Side-chain replacements in a minibinder against a HEPN domain-containing protein

The target was a HEPN domain-containing protein from the Terrabacteria group, and the starting design was a helical minibinder of 65 residues.

Target sequence: MNPLPEHWLRFAREDLRMAELAFEDEIYNQTCFHAHQAIEKALKACLEAEGKLPPRTHKIADLIARVRGLSLSDLEGKSLRMDRFDIPPRYPDALPGMLPEGWPGRAEALEALDRAREALRRVEALR

Starting design: PSRKARILILSQIVYLRDRLATGELDPEDREAVRRMIRRLEEIVASGGEPTPEEMAELEALDARI

A model of the two together, with the target as the first chain:
Amino acid sequence: MNPLPEHWLRFAREDLRMAELAFEDEIYNQTCFHAHQAIEKALKACLEAEGKLPPRTHKIADLIARVRGLSLSDLEGKSLRMDRFDIPPRYPDALPGMLPEGWPGRAEALEALDRAREALRRVEALR
Amino acid sequence: PSRKARILILSQIVYLRDRLATGELDPEDREAVRRMIRRLEEIVASGGEPTPEEMAELEALDARI
């Protein structure tokens, strides 16, 4: 098995840190976006370590289907809704407190963050 | 600038760096992204905020990439 590519892991860790910072400041849409990005990059690191070319997809479900060296199926299930968070941050539209629905809220953001933490923990364990 | 504003600028920088690293951008878009990253990094370092003109440029770039 090839070593995990450090550039993907570095990007994944950076996204996880951003998700945590956003969560602390109650910026939940950014929490979810960066949590999604962290998972995507962790999975791309796995694909490269398996000698595969990472696909251009941003869909976590597509990436999970291709990774063989790590079981992440429990993150795929209802977490397929994580692919709903693949919306690039836009500085004016990301301002909290302007959305009357409050979606994503704290509960959704915490779930996304916890899934990103677990995904990165499992991938880092392969090192 | 508020702490939330700083976090939003940092979030944008991370996103643009990721787009640059994927290799999916045309050369013109890559250069525009590099310029925007440098400008956003300068803004963060100075404790300022993007101008309305810079925000419009960022929105136009986001729509293209």

The binder laid its first helix across the target. Near the start of this helix, Ile7 and Leu8 rested against target Ile27. In the middle, Ser11 hydrogen-bonded to target Gln30 and His34, while Tyr15 lay against target Phe33, Pro88 and Pro89. From the third helix, Met55 reached target Tyr91 and Pro92.

Each mutant was made from the best design so far, called the template. All structures and outcomes were computed, and none was measured in an experiment.

1. The first mutant was Ile9→Leu + Arg17→Tyr. Binder Ile9 had touched target Tyr91, and binder Arg17 had formed a salt bridge with target Glu14. Binding was predicted to decrease relative to the template. The mutant could not be placed reliably on the target, so its contacts were unknown. Losing the salt bridge may have mattered, but the effects of the two replacements could not be separated.

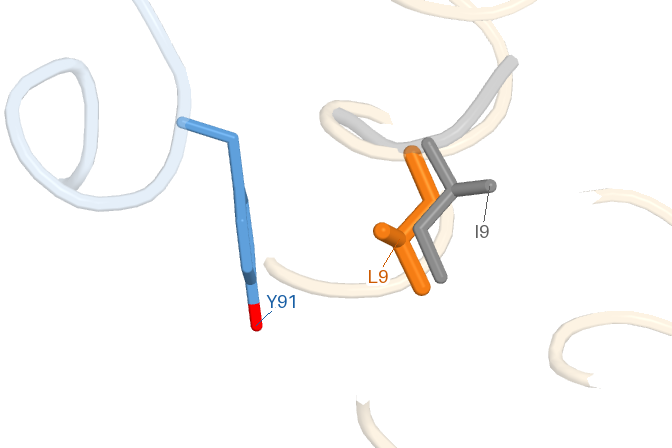
Ile9→Leu beside target Tyr91, with the old side chain in gray, the new one in orange and target residues in blue. Dashes in these pictures mark polar contacts in a single prediction; a bond that most other predictions lack is treated as absent in the text.

2. Arg3→Leu + Ile9→Leu removed an arginine that formed a salt bridge with target Asp25, along with the isoleucine beside target Tyr91. This mutant was expected to underperform the template. Leu9 still met Tyr91 and Leu3 still met Asp25, but without the charge pairing, and binder Leu8 lost touch with target Ala94. The missing salt bridge was a plausible cause, although Leu9 could also have contributed.

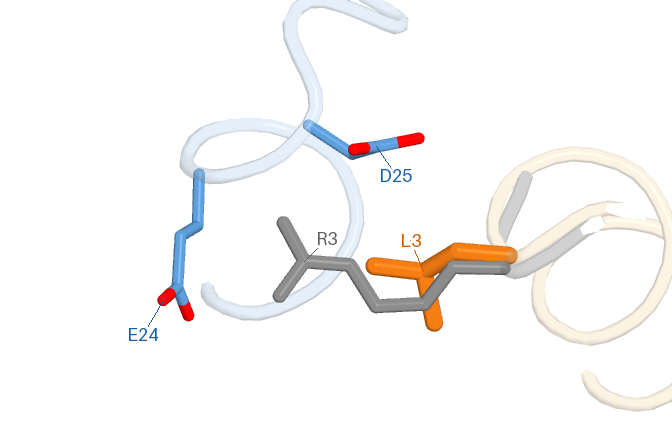
Arg3→Leu with target Glu24 and Asp25.

3. Thr22→Leu changed a residue at the end of the first helix that had no steady contact with the target. The mutant tied with the template on predicted affinity. Leu22 reached target Trp8 and Phe11, a chemically suitable surface, but the contacts did not explain why no gain followed.

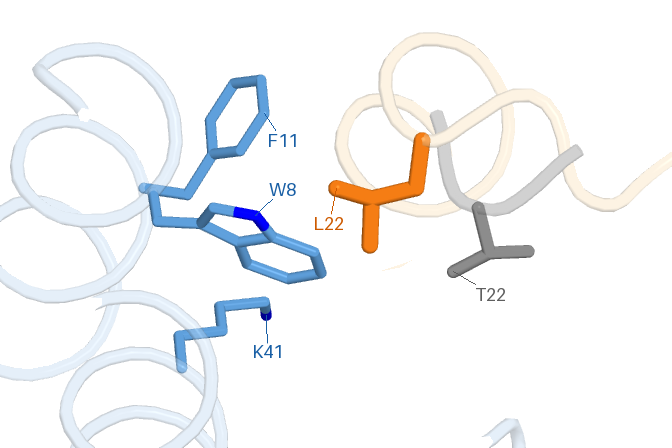
Thr22→Leu with target Trp8, Phe11 and Lys41.

4. Leu10→Glu put a charge in place of a first-helix leucine that lay against target Met18. Predicted binding stayed about where it was. Glu10 kept the contact, perhaps through the nonpolar stem of its side chain, and binder Thr22 came to touch target Trp8.

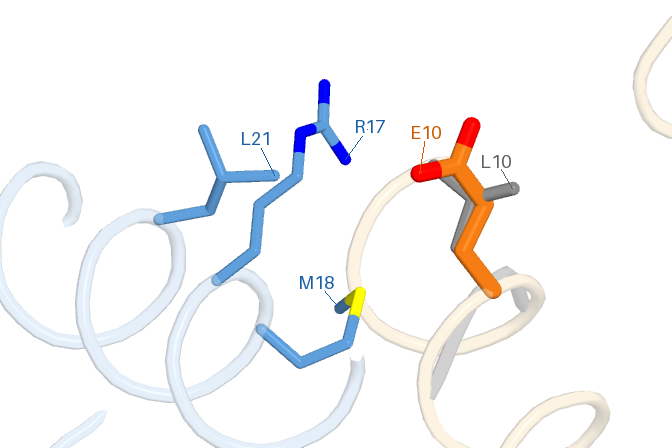
Leu10→Glu with target Arg17, Met18 and Leu21.

5. Leu10→Phe offered target Met18 an aromatic ring in place of the same leucine. The model indicated a likely tie on binding. Phe10 also met Met18, while binder Leu8 lost target Ala94. Since leucine, glutamate and phenylalanine served about equally, position 10 probably lay at a tolerant edge of the interface.

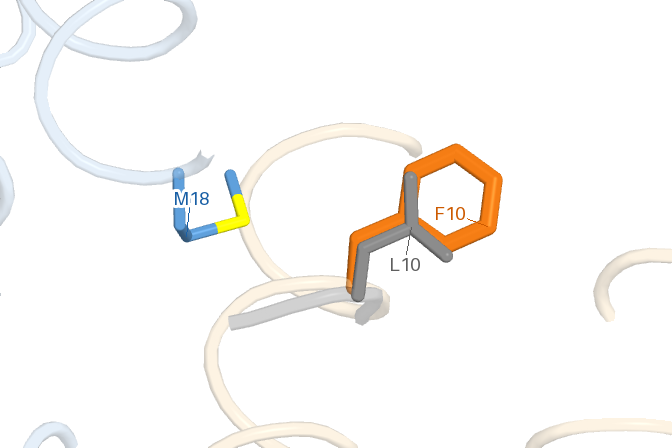
Leu10→Phe with target Met18.

6. Glu59→Leu altered a third-helix residue that only grazed target Pro92. Predicted binding moved in neither direction. Leu59 settled against target Arg90, but nonpolar contact with this flexible, charged side chain was apparently worth little.

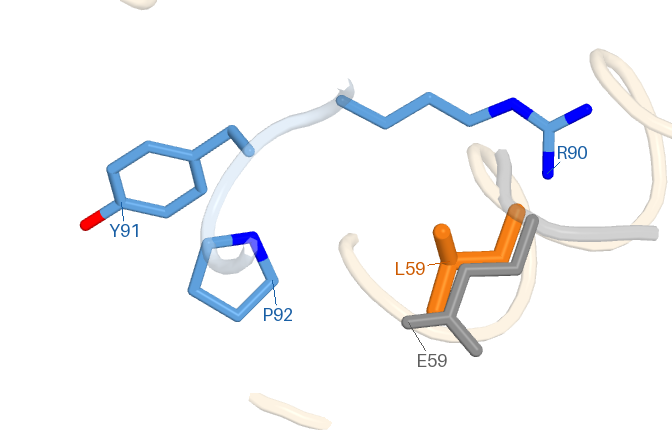
Glu59→Leu with target Arg90, Tyr91 and Pro92.

7. In Leu8→Asn + Glu24→Met, binder Leu8 had nestled among target Ile27, Gln30, Tyr91, Ala94 and Leu95, whereas Glu24, in a binder loop, had only brushed target Arg56 and His58. Binding was expected to fall below that of the template. No dependable model of the complex emerged. A polar amide in the largely hydrophobic site of Leu8 was the likelier cause, though neither replacement was tested alone.

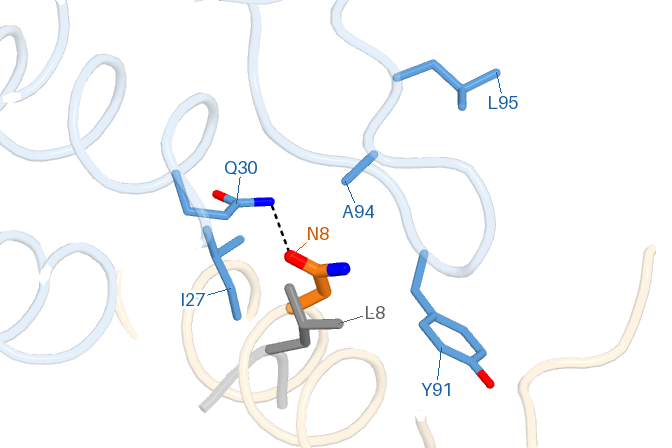
Leu8→Asn with target Ile27, Gln30, Tyr91, Ala94 and Leu95.

8. Ala5→Trp + Val14→Ser made two changes in the first helix. Ala5 had scarcely reached target Tyr91, while Val14 had sat against target Glu14, Met18 and His34. The mutant was predicted to bind less well than the template. Trp5 found target Leu95, but Ser14 made only faint contact with target Asp15 and His34. Around the target's Tyr91 loop, binder Leu8 lost Tyr91, Asp62 gained it, and Met55 traded Pro92 for Leu95. Either the loss of valine's nonpolar bulk or crowding by tryptophan could have been responsible.

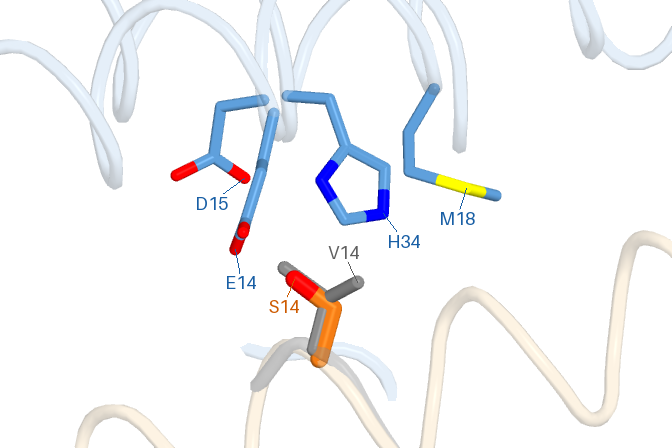
Val14→Ser with target Glu14, Asp15, Met18 and His34.

9. Glu49→Lys reversed the charge of a binder loop residue that lightly touched target Tyr91. On predicted affinity, the mutant drew level with the template. Lys49 made no lasting contact, which suggested that this position lay largely outside the interface.

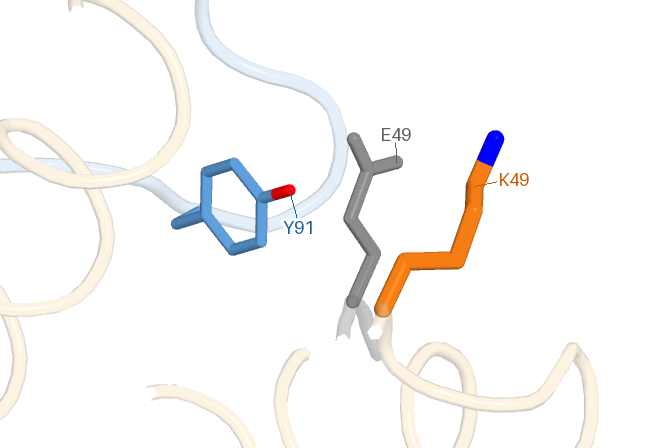
Glu49→Lys with target Tyr91.

10. Asp18→Ser removed a first-helix carboxylate that formed a salt bridge with target Lys41 but also lay close to the like charge of target Asp15. Predicted binding got better, and this mutant became the template. Ser18 hydrogen-bonded to Lys41 and touched target Phe11. Binder Thr22 and Glu24 now reached target Trp8 and binder Tyr15 reached target Gln37, although binder Val14 lost target Met18. The small, neutral hydroxyl probably relieved repulsion from Asp15 while still giving Lys41 a polar partner, so a salt bridge could be given up at a profit.

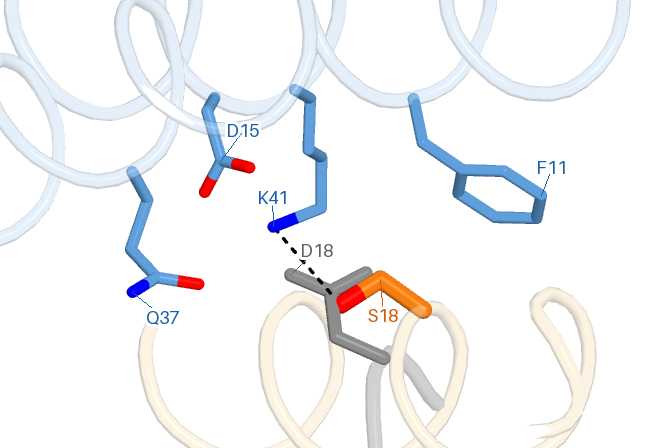
Asp18→Ser with target Phe11, Asp15, Gln37 and Lys41.

11. Leu58→Ile + Glu59→Arg changed neighbors in the third helix. Leu58 had no regular target partner, while in the new template Glu59 engaged target Arg90 through a salt bridge and a backbone hydrogen bond. The model pointed to a probable tie on binding. Ile58 only skimmed target Tyr91, and Arg59 paired with target Asp93. One salt bridge had apparently substituted for another.

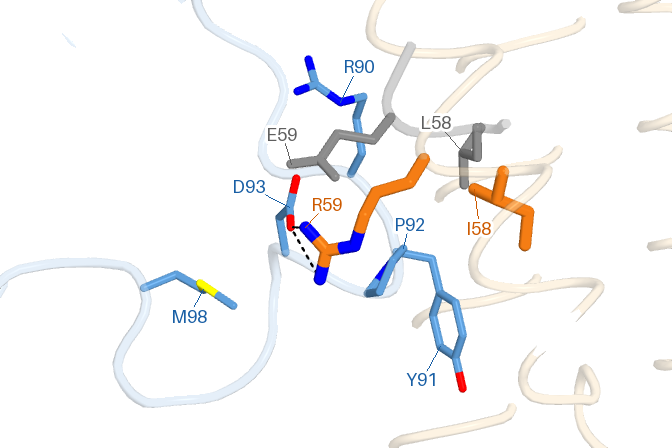
Leu58→Ile + Glu59→Arg with target Arg90, Tyr91, Pro92, Asp93 and Met98.

12. Thr22→Leu was now tried in the Ser18 template, where the threonine touched target Trp8. The predicted direction of binding was upward, and Leu22 was carried forward. It spread across target Pro3, His7, Trp8, Phe11 and Lys41, while binder Leu8 lost target Ala94. The same replacement had been neutral in mutant 3, with aspartate at position 18. Serine probably let this end of the helix settle so that leucine could cover more of the aromatic patch.

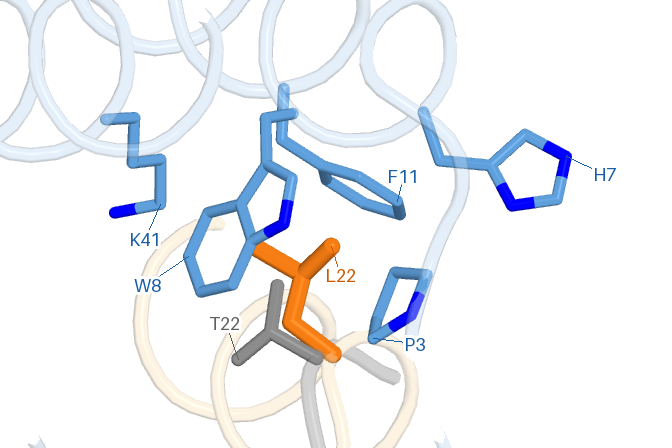
Thr22→Leu with target Pro3, His7, Trp8, Phe11 and Lys41.

13. Leu22→Phe + Asp62→Asn enlarged the residue on that patch and removed a third-helix charge that had paired with target Arg90. Binding was expected to increase, and the mutant became the template. Phe22 kept target His7, Trp8, Phe11 and Lys41 but not Pro3, and Asn62 merely brushed target Pro89. Binder Glu24 left target Trp8 for a salt bridge with target Arg56, and binder Val14 gained target Asp15. Binder Tyr15 and Ser18 lost target Gln37 and Phe11, respectively. A ring may have suited the aromatic patch, but the gain could be credited only to the pair.

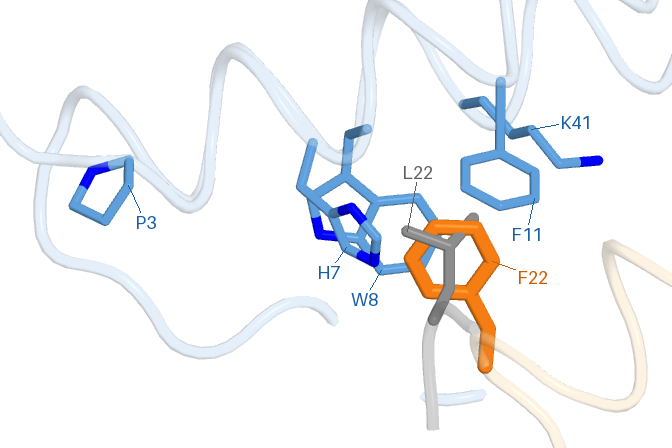
Leu22→Phe with target Pro3, His7, Trp8, Phe11 and Lys41.

14. Phe22→Trp placed a larger ring where phenylalanine had touched target His7, Trp8, Phe11 and Lys41. This mutant was predicted to underperform the template. Trp22 retained only Trp8 and Lys41, and binder Val14 lost target Asp15, although binder Gln12 gained target Pro89. The indole was probably too bulky to sit as leucine and phenylalanine had.

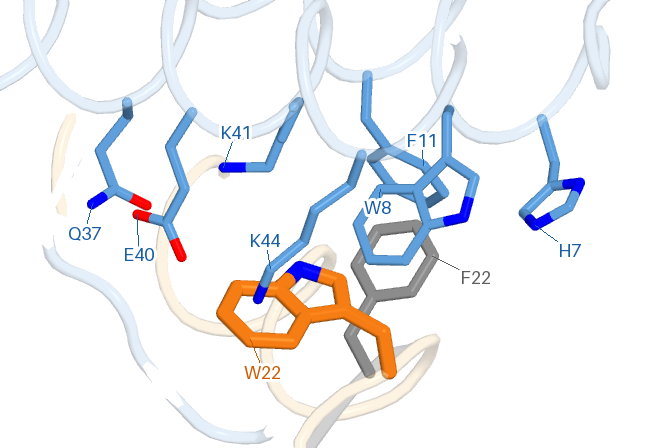
Phe22→Trp with target His7, Trp8, Phe11, Gln37, Glu40, Lys41 and Lys44.

15. Glu24→Asn removed the binder loop's salt bridge with target Arg56. The mutant roughly matched the template on predicted affinity. Asn24 kept only a glancing contact with Arg56, and binder Gln12 met target Pro89. The bridge probably contributed little, as is common for charge pairs exposed to water.

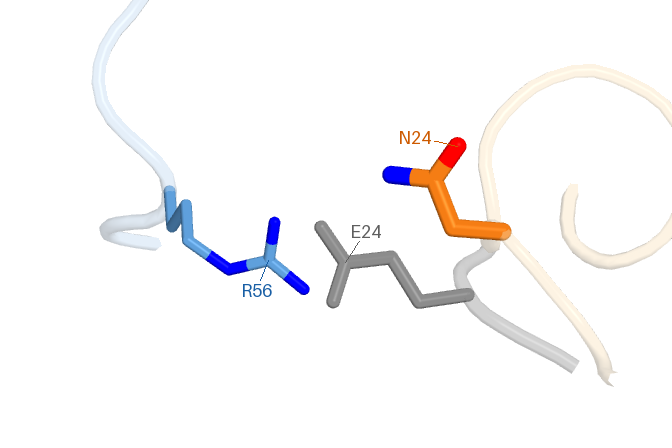
Glu24→Asn with target Arg56.

16. Arg3→Tyr + Pro50→Tyr replaced the arginine paired with target Asp25 and a binder loop proline that rested on target Tyr91. Predicted binding got worse. Each tyrosine touched the same partner as its predecessor, but the salt bridge was gone. As in mutant 2, this implicated Arg3 without isolating it, since removing proline could also have loosened the loop.

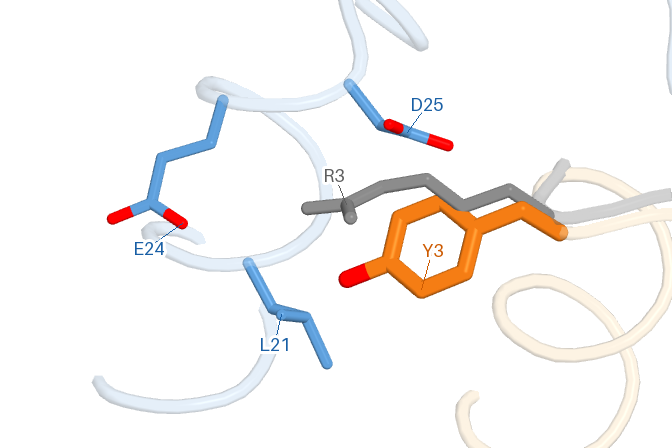
Arg3→Tyr with target Leu21, Glu24 and Asp25.

The best design overall was mutant 13, which differed from the start by Asp18→Ser + Thr22→Phe + Asp62→Asn. It was predicted to bind far better than the starting design, and its interface was modelled with confidence.

Final design: PSRKARILILSQIVYLRSRLAFGELDPEDREAVRRMIRRLEEIVASGGEPTPEEMAELEALNARI

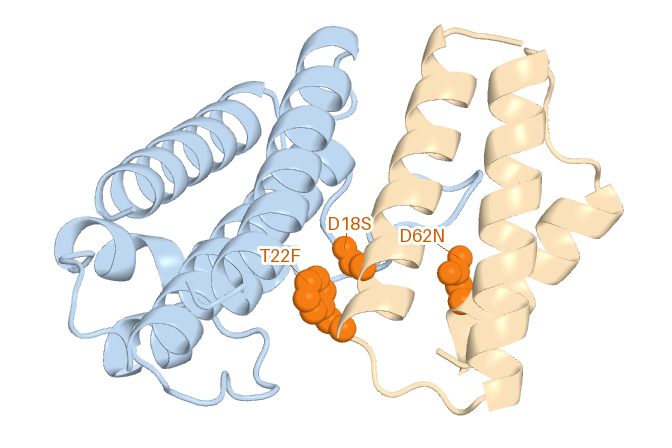
The final complex, with the target in pale blue, the binder in pale orange and the side chains that differ from the start as orange spheres.

The predictions favored a binder whose first helix carried most of the interface. The clearest preferences were for a small, neutral hydrogen-bonding residue at position 18, between target Asp15 and Lys41, and, with serine there, leucine or phenylalanine at position 22 against target His7, Trp8 and Phe11. Aspartate at 18 and tryptophan at 22 were best avoided.

Paired replacements suggested, less firmly, keeping nonpolar Leu8 against target Ile27 and Tyr91, Ile9 against Tyr91, and Val14 against Met18 and His34. They also favored keeping Arg3 and Arg17 opposite target Asp25 and Glu14. Binder Ile7, Ser11, Tyr15 and Met55 held their places but were never varied. Positions 10, 24, 49, 58 and 59 accepted changes with little predicted effect, so an added contact or salt bridge at these margins was not in itself a reason to expect tighter binding.